# Nanobody variants against RNA polymerase subunit RPC12/RpoP

Target, DNA-directed RNA polymerase subunit RPC12/RpoP from Pseudonocardiaceae (possibly one domain of it): MAGEQHASYADWQRTYGEYYDALPDRPGTACPNCGHHELRLVFVADESDRMGYAQFSCAHCGFGIHISLTTVPEGVEFEPITTPVEVLNARLPDFTLVHPPDAVDDDIEEVRF

Starting binder, a 116-residue nanobody: QLQLVESGGGLVQAGGSLRLSCTASGSTEIMGWFRQGPGKEREFVAVIFVRLEKAYYVDSVKGRFTISRDNAKNTLYLQMNSLKSEDTAVYYCAAMSPYDFTRWYWGKGTRVTVSS

Co-folded model of the target and the binder:
């Protein structure tokens, strides 16, 4: 059930930043694509430094982005990077990936640490 | 669909060394090695965040195994030194490509047998 993609990659990144800044508090942020409050954020990180990746998606419209490098805020749960891949695959959200535009600079993606 | 092809497994004596290779058919963001020993669950061995060149290891292999990547060849390596009998397993290359997939892929594996 793929809805229409209305939000750009930049819109998703901005929304991720707002959502991230509110953690560990419950964010009230609306999906940038559909406006519903069904955003999900799953971190996968190493326990030693809380560094890893995240997947940020909307359970209503089914779109989302992958966050290549991020740090898990204190008090926020995450899946250990050491988790077996088949278990991770079962726990990670299923969504349609929004891609960066081809014209975007290939420098480091903007990520919050 | 991302394809991962492992090689380099074999029979080696305890204390010996082996280097595993994994070639990916497309761009990857995160690559790693997992292993499954006889009668055991598949477990994490090592992972590398490609752009950061930051690696993480399971405690039992720290100091003995080194994960690395040749970006020009799109090839992941696992250098395994000071091998022990408990390292006997099928080793799987795994990867995530954020451009095409939201899930991990893994290959068919390569067998490593460490004899005493």
């Amino acid at each position: 059930m793929a809805g229409e993609q209305h939000a750009s990659y930049a819109d998703w990144q901005r929304t991720y930043g707002e959502y991230y800044d509110a953690l560990p508090d419950r964010p009230g942020t609306a999906c940038p694509n559909c406006g519903h409050h069904e955003l999900r954020l799953v971190f996968v990180a190493d326990e030693s430094d809380r560094m890893g990746y995240a997947q940020f998606s909307c359970a209503h419209c089914g779109f989302g982005i992958h966050i290549s490098l991020t740090t898990v805020p204190e008090g926020v749960e995450f899946e250990p990077i050491t988790t077996p891949v088949e278990v991770l695959n079962a726990r990670l959200p299923d969504f349609t990936l929004v891609h960066p535009p081809d014209a975007v600079d290939d420098d480091i993606e903007e990520v919050r640490f | 669909q991302l394809q991962l092809v492992e090689s380099g497994g074999g029979l080696v004596q305890a204390g010996g060394s082996l280097r595993l290779s994994c070639t990916a058919s497309g761009s990857t963001e995160i690559m790693g090695w997992f292993r499954q020993g006889p009668g055991k669950e598949r477990e994490f061995v090592a992972v590398i965040f490609v752009r950061l060149e930051k690696a993480y290891y399971v405690d039992s292999v720290k100091g003995r195994f080194t994960i690395s990547r040749d970006n020009a060849k799109n090839t992941l390596y696992l250098q395994m030194n000071s091998l022990k009998s408990e390292d006997t397993a099928v080793y799987y290359c795994a990867a995530m490509s954020p451009y095409d997939f939201t899930r991990w892929y893994w290959g068919k594996g390569t067998r490593v047998t460490v004899s005493s």

The site on the target includes strand residues Tyr53 and His66, a helix bearing Val85, Leu88 and Asn89, a loop with Ser68 and Leu69, and an acidic patch at Asp46 and Asp49. Numbering is sequential along each chain and follows no antibody scheme. Every structure and binding effect described here is a computational prediction, not a measurement.

## Polar contacts and the target helix

Trial 1 makes the change E29R in the binder's CDR1, where Glu29 rests against target Ser68 and hydrogen-bonds to it. The change is predicted to hurt binding badly. No reliable pose emerges, so the reversed charge and longer side chain are only possible causes.

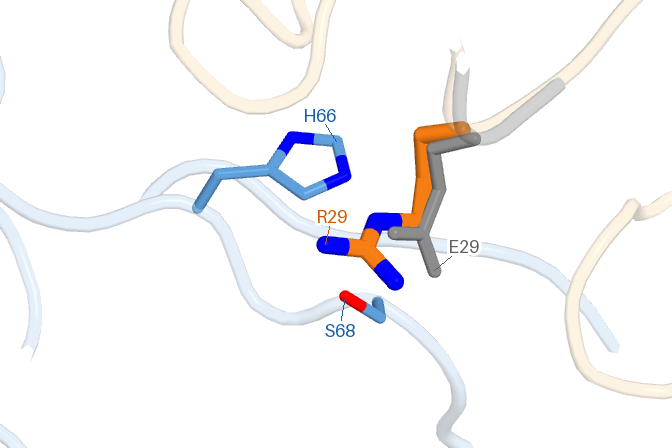
E29R overlaid on the earlier pose near target His66 and Ser68, with the old side chain gray, the new one orange and target residues blue. Only one of the repeated predictions is pictured each time, with dashes for its possible hydrogen bonds; the description keeps to bonds found in a majority of the models.

Trial 2, K54R, replaces a CDR2 lysine that forms a salt bridge with target Asp49. Against the best design so far, its predicted binding is judged far worse. The variant cannot be placed with confidence, and since arginine keeps the positive charge, the loss has no clear explanation.

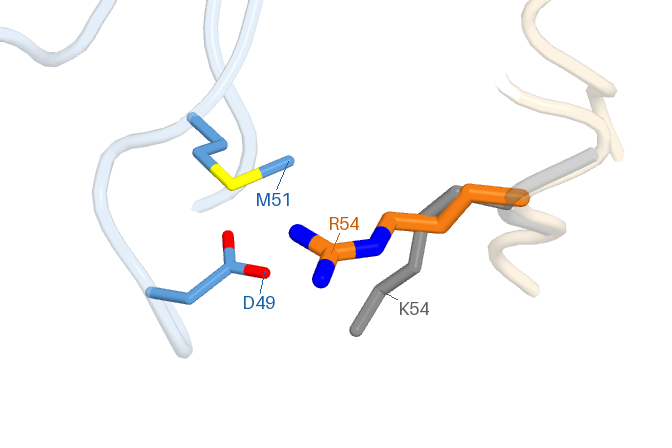
K54R overlaid on the earlier pose, with target Asp49 and Met51.

Trial 3 is W104S in CDR3. Trp104 lies against target Val85 and Leu88 and hydrogen-bonds to target Tyr53, while its backbone bonds to target Asn89. The mutant is expected to bind far less avidly than the best design so far. Its pose is uncertain, plausibly because serine is too small to cover the helix's hydrophobic face.

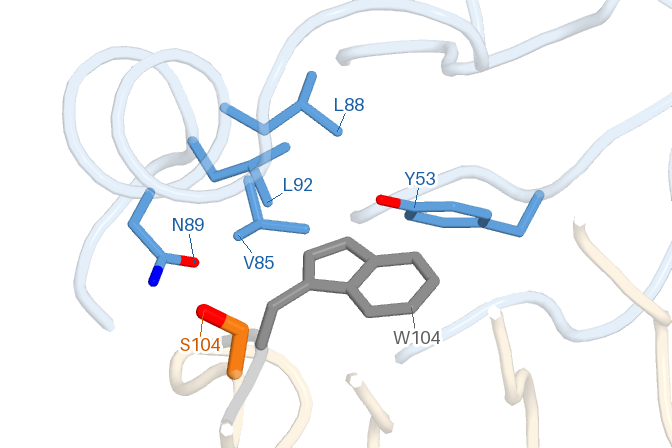
W104S overlaid on the earlier pose, with target Tyr53, Val85, Leu88 and Asn89.

Trial 4, E29Q, puts an amide in place of the acid that bonds to target Ser68. Benchmarked against the best design so far, it ranks far lower for predicted binding. No dependable pose results. Glutamine is close to glutamate in size, which suggests that the negative charge matters.

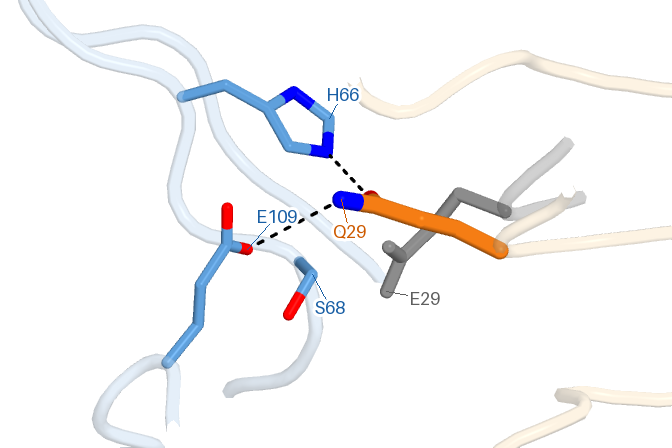
E29Q with target His66, Ser68 and Glu109.

## Around target Ser68, Leu69 and Val85

Trial 5 applies L52F to the still unchanged starting design, whose CDR2 Leu52 touches target Leu69. The change is predicted to help binding greatly and is carried forward. Phe52 reaches both Ser68 and Leu69 of the target, so its broad ring probably covers this loop more fully. The gain comes even though binder Glu29 stops packing against target Ser68 and binder Arg103 loses its hold on target Asn89.

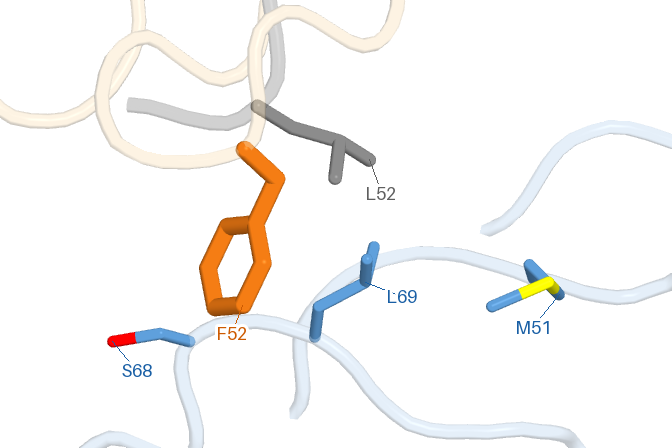
L52F with target Met51, Ser68 and Leu69.

Trial 6 combines I30Y and W104V. Binder Ile30 sits against target Tyr53, and binder Trp104 links that same tyrosine to the target helix. Predicted binding is judged far worse than for the best design so far, and the model settles on no convincing pose. Losing the indole could explain this, as with W104S, but the bulkier residue at position 30 may contribute.

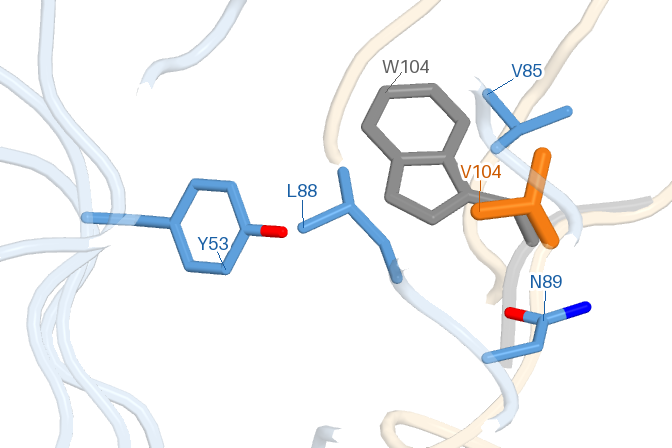
W104V overlaid on the earlier pose, with target Tyr53, Val85, Leu88 and Asn89.

Trial 7, A94F, enlarges a residue at the base of CDR3 that only grazes target Val85. The mutant is expected to bind much less avidly than the best design so far. Phe94 finds no lasting target contact, binder Phe34 leaves target Val85, and binder Trp104 loses its bond to target Tyr53. The ring probably crowds its neighbors out of position.

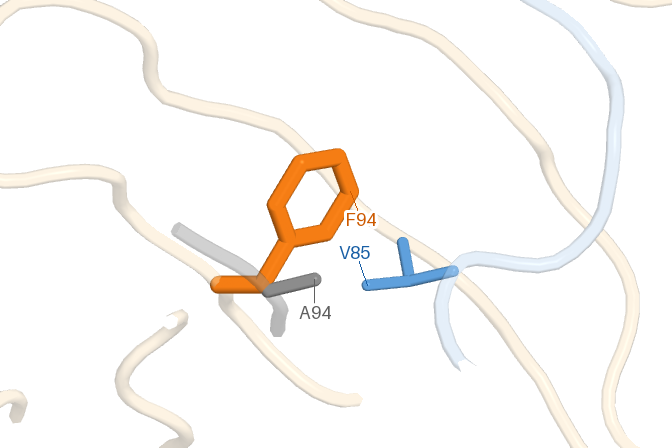
A94F with target Val85.

Trial 8 makes E29Q with Phe52 present, where Glu29 contributes just its hydrogen bond to target Ser68. The variant ranks far below the best design so far for predicted binding. Gln29 keeps the bond, but binder Arg51 and Phe52 both lose contact with target Ser68. Arg51 instead forms a salt bridge with target Asp107, and binder Arg103 regains packing against target Asn89. The glutamate's charge may help organize neighboring binder residues around the loop.

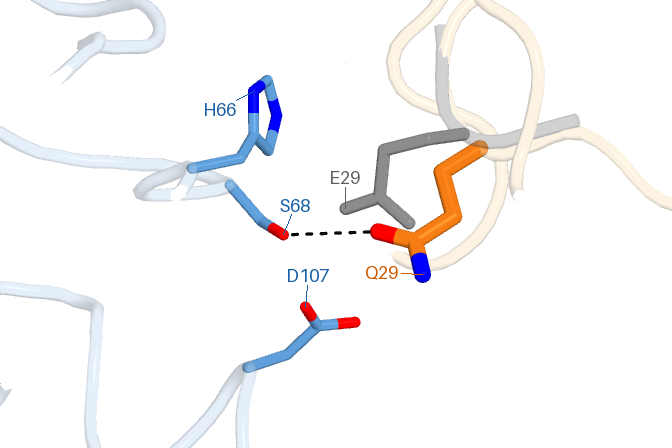
E29Q with target His66, Ser68 and Asp107.

## The target strands and Leu97

Trial 9 is F49L. Binder Phe49 spreads across target Gly52, Tyr53, Leu69 and Ile81. The change is predicted to be about neutral for binding and is not kept. Leu49 touches only target Gly52, but binder Val47 and Tyr56 take up contact with target Ile81, which may compensate for the smaller hydrophobic side chain.

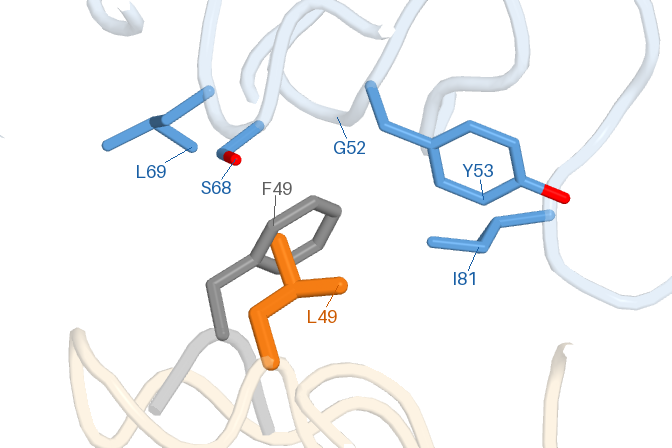
F49L with target Gly52, Tyr53, Leu69 and Ile81.

Trial 10, F101P, alters a CDR3 residue that lies against target His66 and Leu97 and bonds through its backbone to target Gln55. Its predicted binding is judged better than that of the best design so far, and Pro101 is carried forward. Proline keeps all these contacts. Binder Glu29 gains packing and a hydrogen bond with target His66, and binder Ala94 settles against target Val85. Proline restricts the backbone, so it may hold CDR3 in a shape that suits the site.

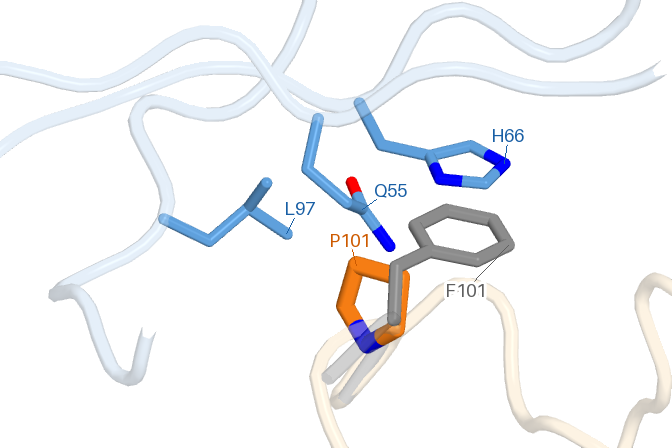
F101P with target Gln55, His66 and Leu97.

Trial 11 makes T102F at the next binder position, where threonine touches target Phe95. The mutant is expected to bind far less avidly than the best design so far. Phe102 contacts target His66 and Leu97 instead, and binder Glu29 loses its hydrogen bond to that histidine. The ring seems too large for the threonine's place and may disturb the contacts next door.

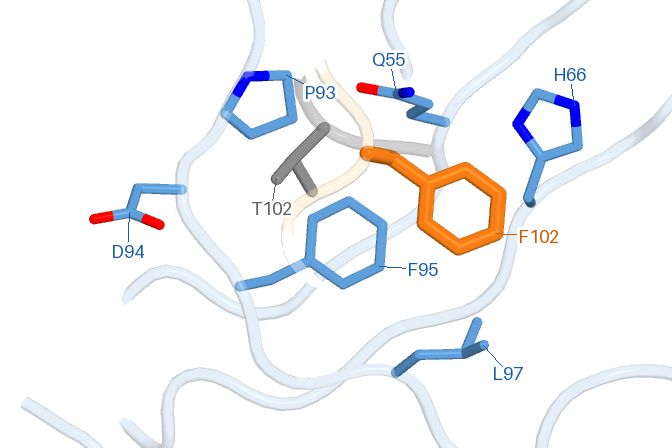
T102F with target His66, Phe95 and Leu97.

## The acidic patch and its neighbors

Trial 12 pairs Y56L with A94W. Binder Tyr56 lies against target Asp46 and Asp49, hydrogen-bonding to the latter, and binder Ala94 touches target Val85. Benchmarked against the best design so far, the variant ranks far lower for predicted binding. It has no trustworthy pose. Crowding at position 94 would agree with A94F, but the effect of losing the tyrosine cannot be separated out.

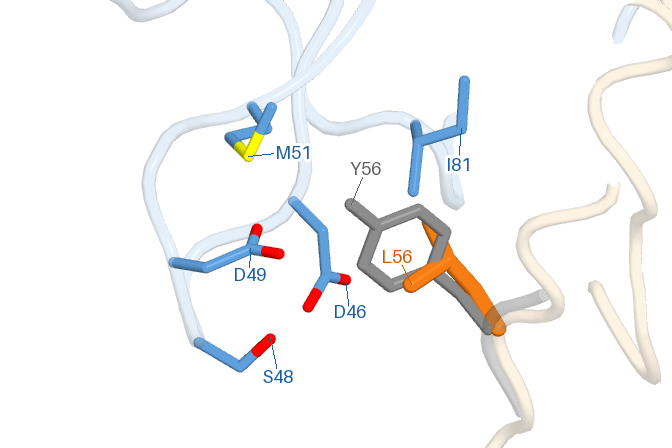
Y56L overlaid on the earlier pose, with target Asp46, Asp49, Met51 and Ile81.

Trial 13 makes K54R in the design carrying Phe52 and Pro101, where Lys54 pairs with target Asp49 and touches target Met51. The change is predicted to be roughly neutral for binding, and lysine stays. Arg54 keeps both contacts and also reaches target Leu69, with no evident benefit. The contrast with trial 2 suggests that tolerance for a change depends on the rest of the binder.

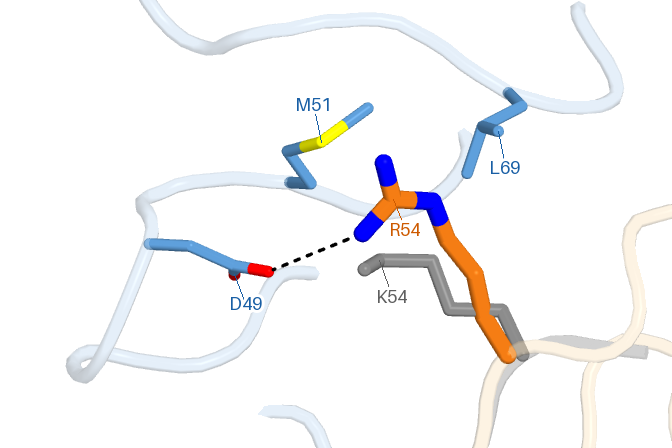
K54R with target Asp49, Met51 and Leu69.

Trial 14, F49T, replaces the ring that covers target Gly52, Tyr53, Leu69 and Ile81. Predicted binding is judged far worse than for the best design so far, and the binder's placement becomes uncertain. Since leucine is tolerated here, threonine is probably too short and polar for this largely hydrophobic surface.

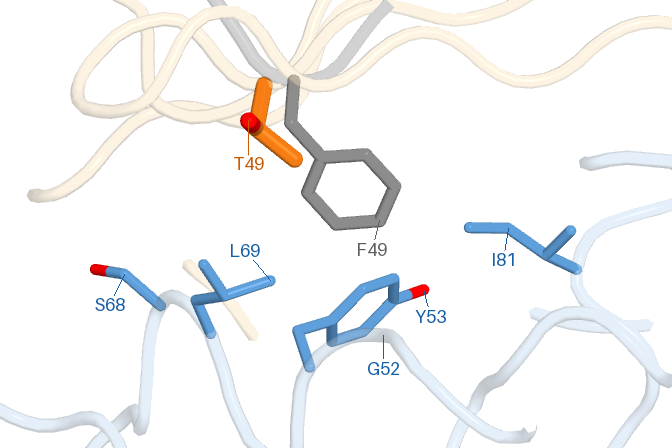
F49T with target Gly52, Tyr53, Leu69 and Ile81.

Trial 15, Y56F, removes the hydroxyl from the tyrosine that contacts target Asp46 and Asp49. The mutant is expected to bind less avidly than the best design so far. Phe56 touches target Asp46 and Met51 but loses both packing and the hydrogen bond with target Asp49. The hydroxyl likely matters as a donor to that carboxylate.

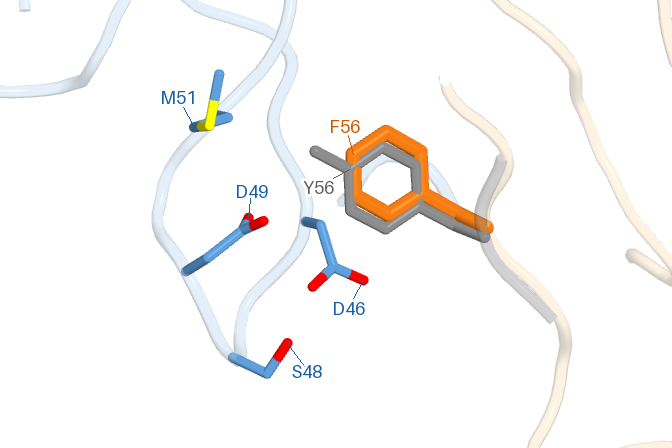
Y56F with target Asp46, Ser48, Asp49 and Met51.

## CDR3 and the target's C-terminal stretch

Trial 16 combines P98A and R103K. At this stage binder Pro98 only brushes target Leu97, and binder Arg103 hardly reaches target Asn89. The variant ranks above the best design so far for predicted binding, and both changes are carried forward.

Ala98 has no stable target contact. Lys103 forms a salt bridge with target Asp94, rests against target Asn89 and hydrogen-bonds to the backbone of target Asn89 and Leu92. Binder Tyr99 gains packing and a backbone bond with target His99, and binder Pro101 gains a backbone bond to target His66 as binder Glu29 loses its bond there. Lysine may fit this polar pocket better, or alanine may let the loop adjust; neither change is tested alone.

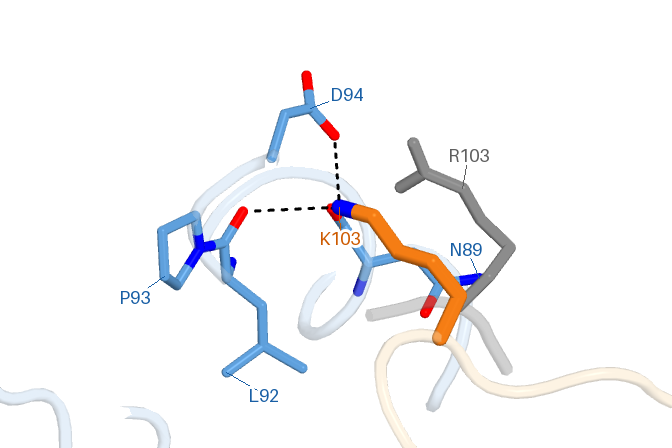
R103K with target Asn89, Leu92, Pro93 and Asp94.

Trial 17 joins I30P with P101A. Binder Ile30 touches target Tyr53, while binder Pro101 lies against target His66 and Leu97 and makes backbone bonds to target Gln55 and His66. The pair is predicted to hurt binding. Pro30 still touches the tyrosine, and Ala101 keeps the backbone bonds, but both Ala101 and binder Thr102 lose target Leu97. Binder Glu29 parts from target His66 and Ser68, although binder Phe49 and Met96 gain some packing. Either loop may have changed shape, so the cause cannot be assigned to one change.

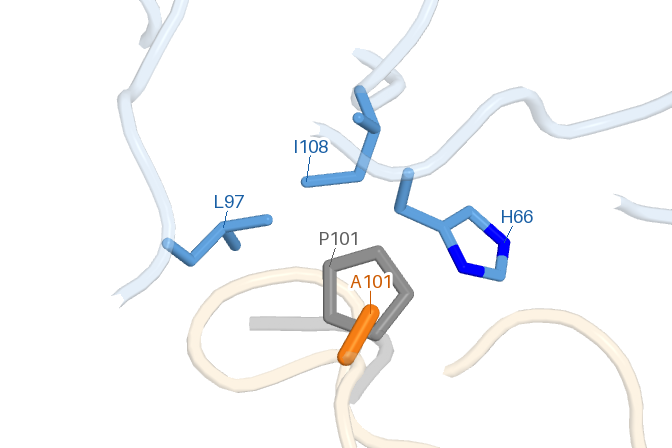
P101A with target His66, Leu97 and Ile108.

Trial 18 is Y99F. Binder Tyr99 lies along target His99, Ala103, Val104 and Asp105, with a backbone bond to the histidine. Predicted binding is judged about equivalent to that of the best design so far, and tyrosine stays. Phe99 keeps only the contacts with target His99, which suggests that the others add little.

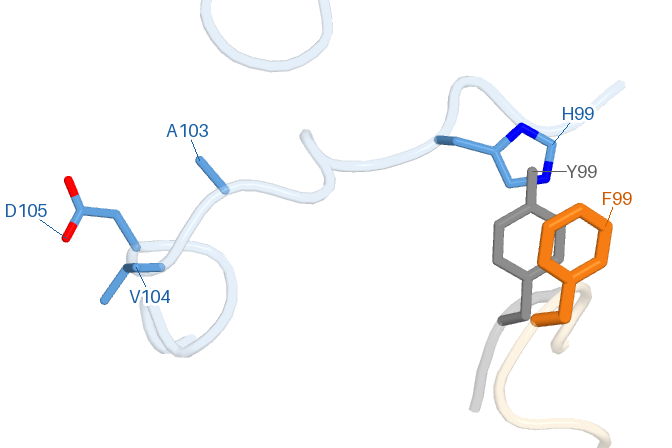
Y99F with target His99, Ala103, Val104 and Asp105.

## The whole interface

The best design overall comes from trial 16. It carries L52F, P98A, F101P and R103K, has a confidently modelled interface, and is predicted to bind far better than the start.

Final sequence: QLQLVESGGGLVQAGGSLRLSCTASGSTEIMGWFRQGPGKEREFVAVIFVRFEKAYYVDSVKGRFTISRDNAKNTLYLQMNSLKSEDTAVYYCAAMSAYDPTKWYWGKGTRVTVSS

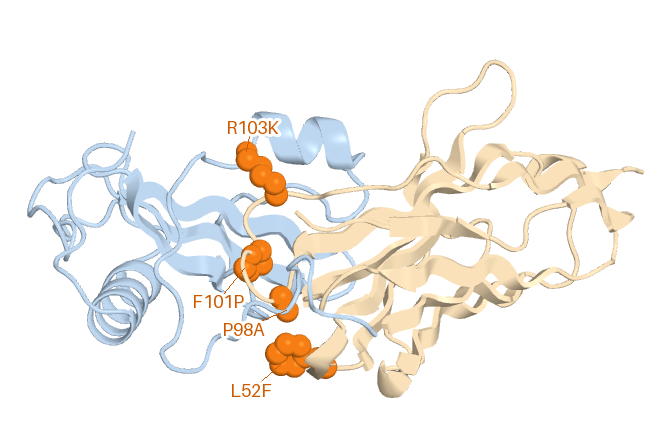
The final complex, with the target pale blue, the binder pale orange and the side chains that differ from the start as orange spheres.

The predictions favor broad hydrophobic coverage. That means binder Trp104 between target Tyr53 and the helix, phenylalanine at binder position 52 over target Ser68 and Leu69, and phenylalanine or leucine at binder position 49. Among the binder's polar contacts, they favor glutamate at 29 beside target Ser68, and both tyrosine at 56 and a positive residue at 54 facing target Asp49. Lysine is the safer choice at 54, since arginine is tolerated only in a later design.

In CDR3, the predictions favor small residues at 94 and 102, proline at 101, and Ala98 together with Lys103, which pairs with target Asp94. Binder position 99 accepts tyrosine or phenylalanine. The changes they weigh against are aromatic bulk at 94 or 102, a small residue at 104, threonine at 49, and loss of the charge at 29 or the hydroxyl at 56.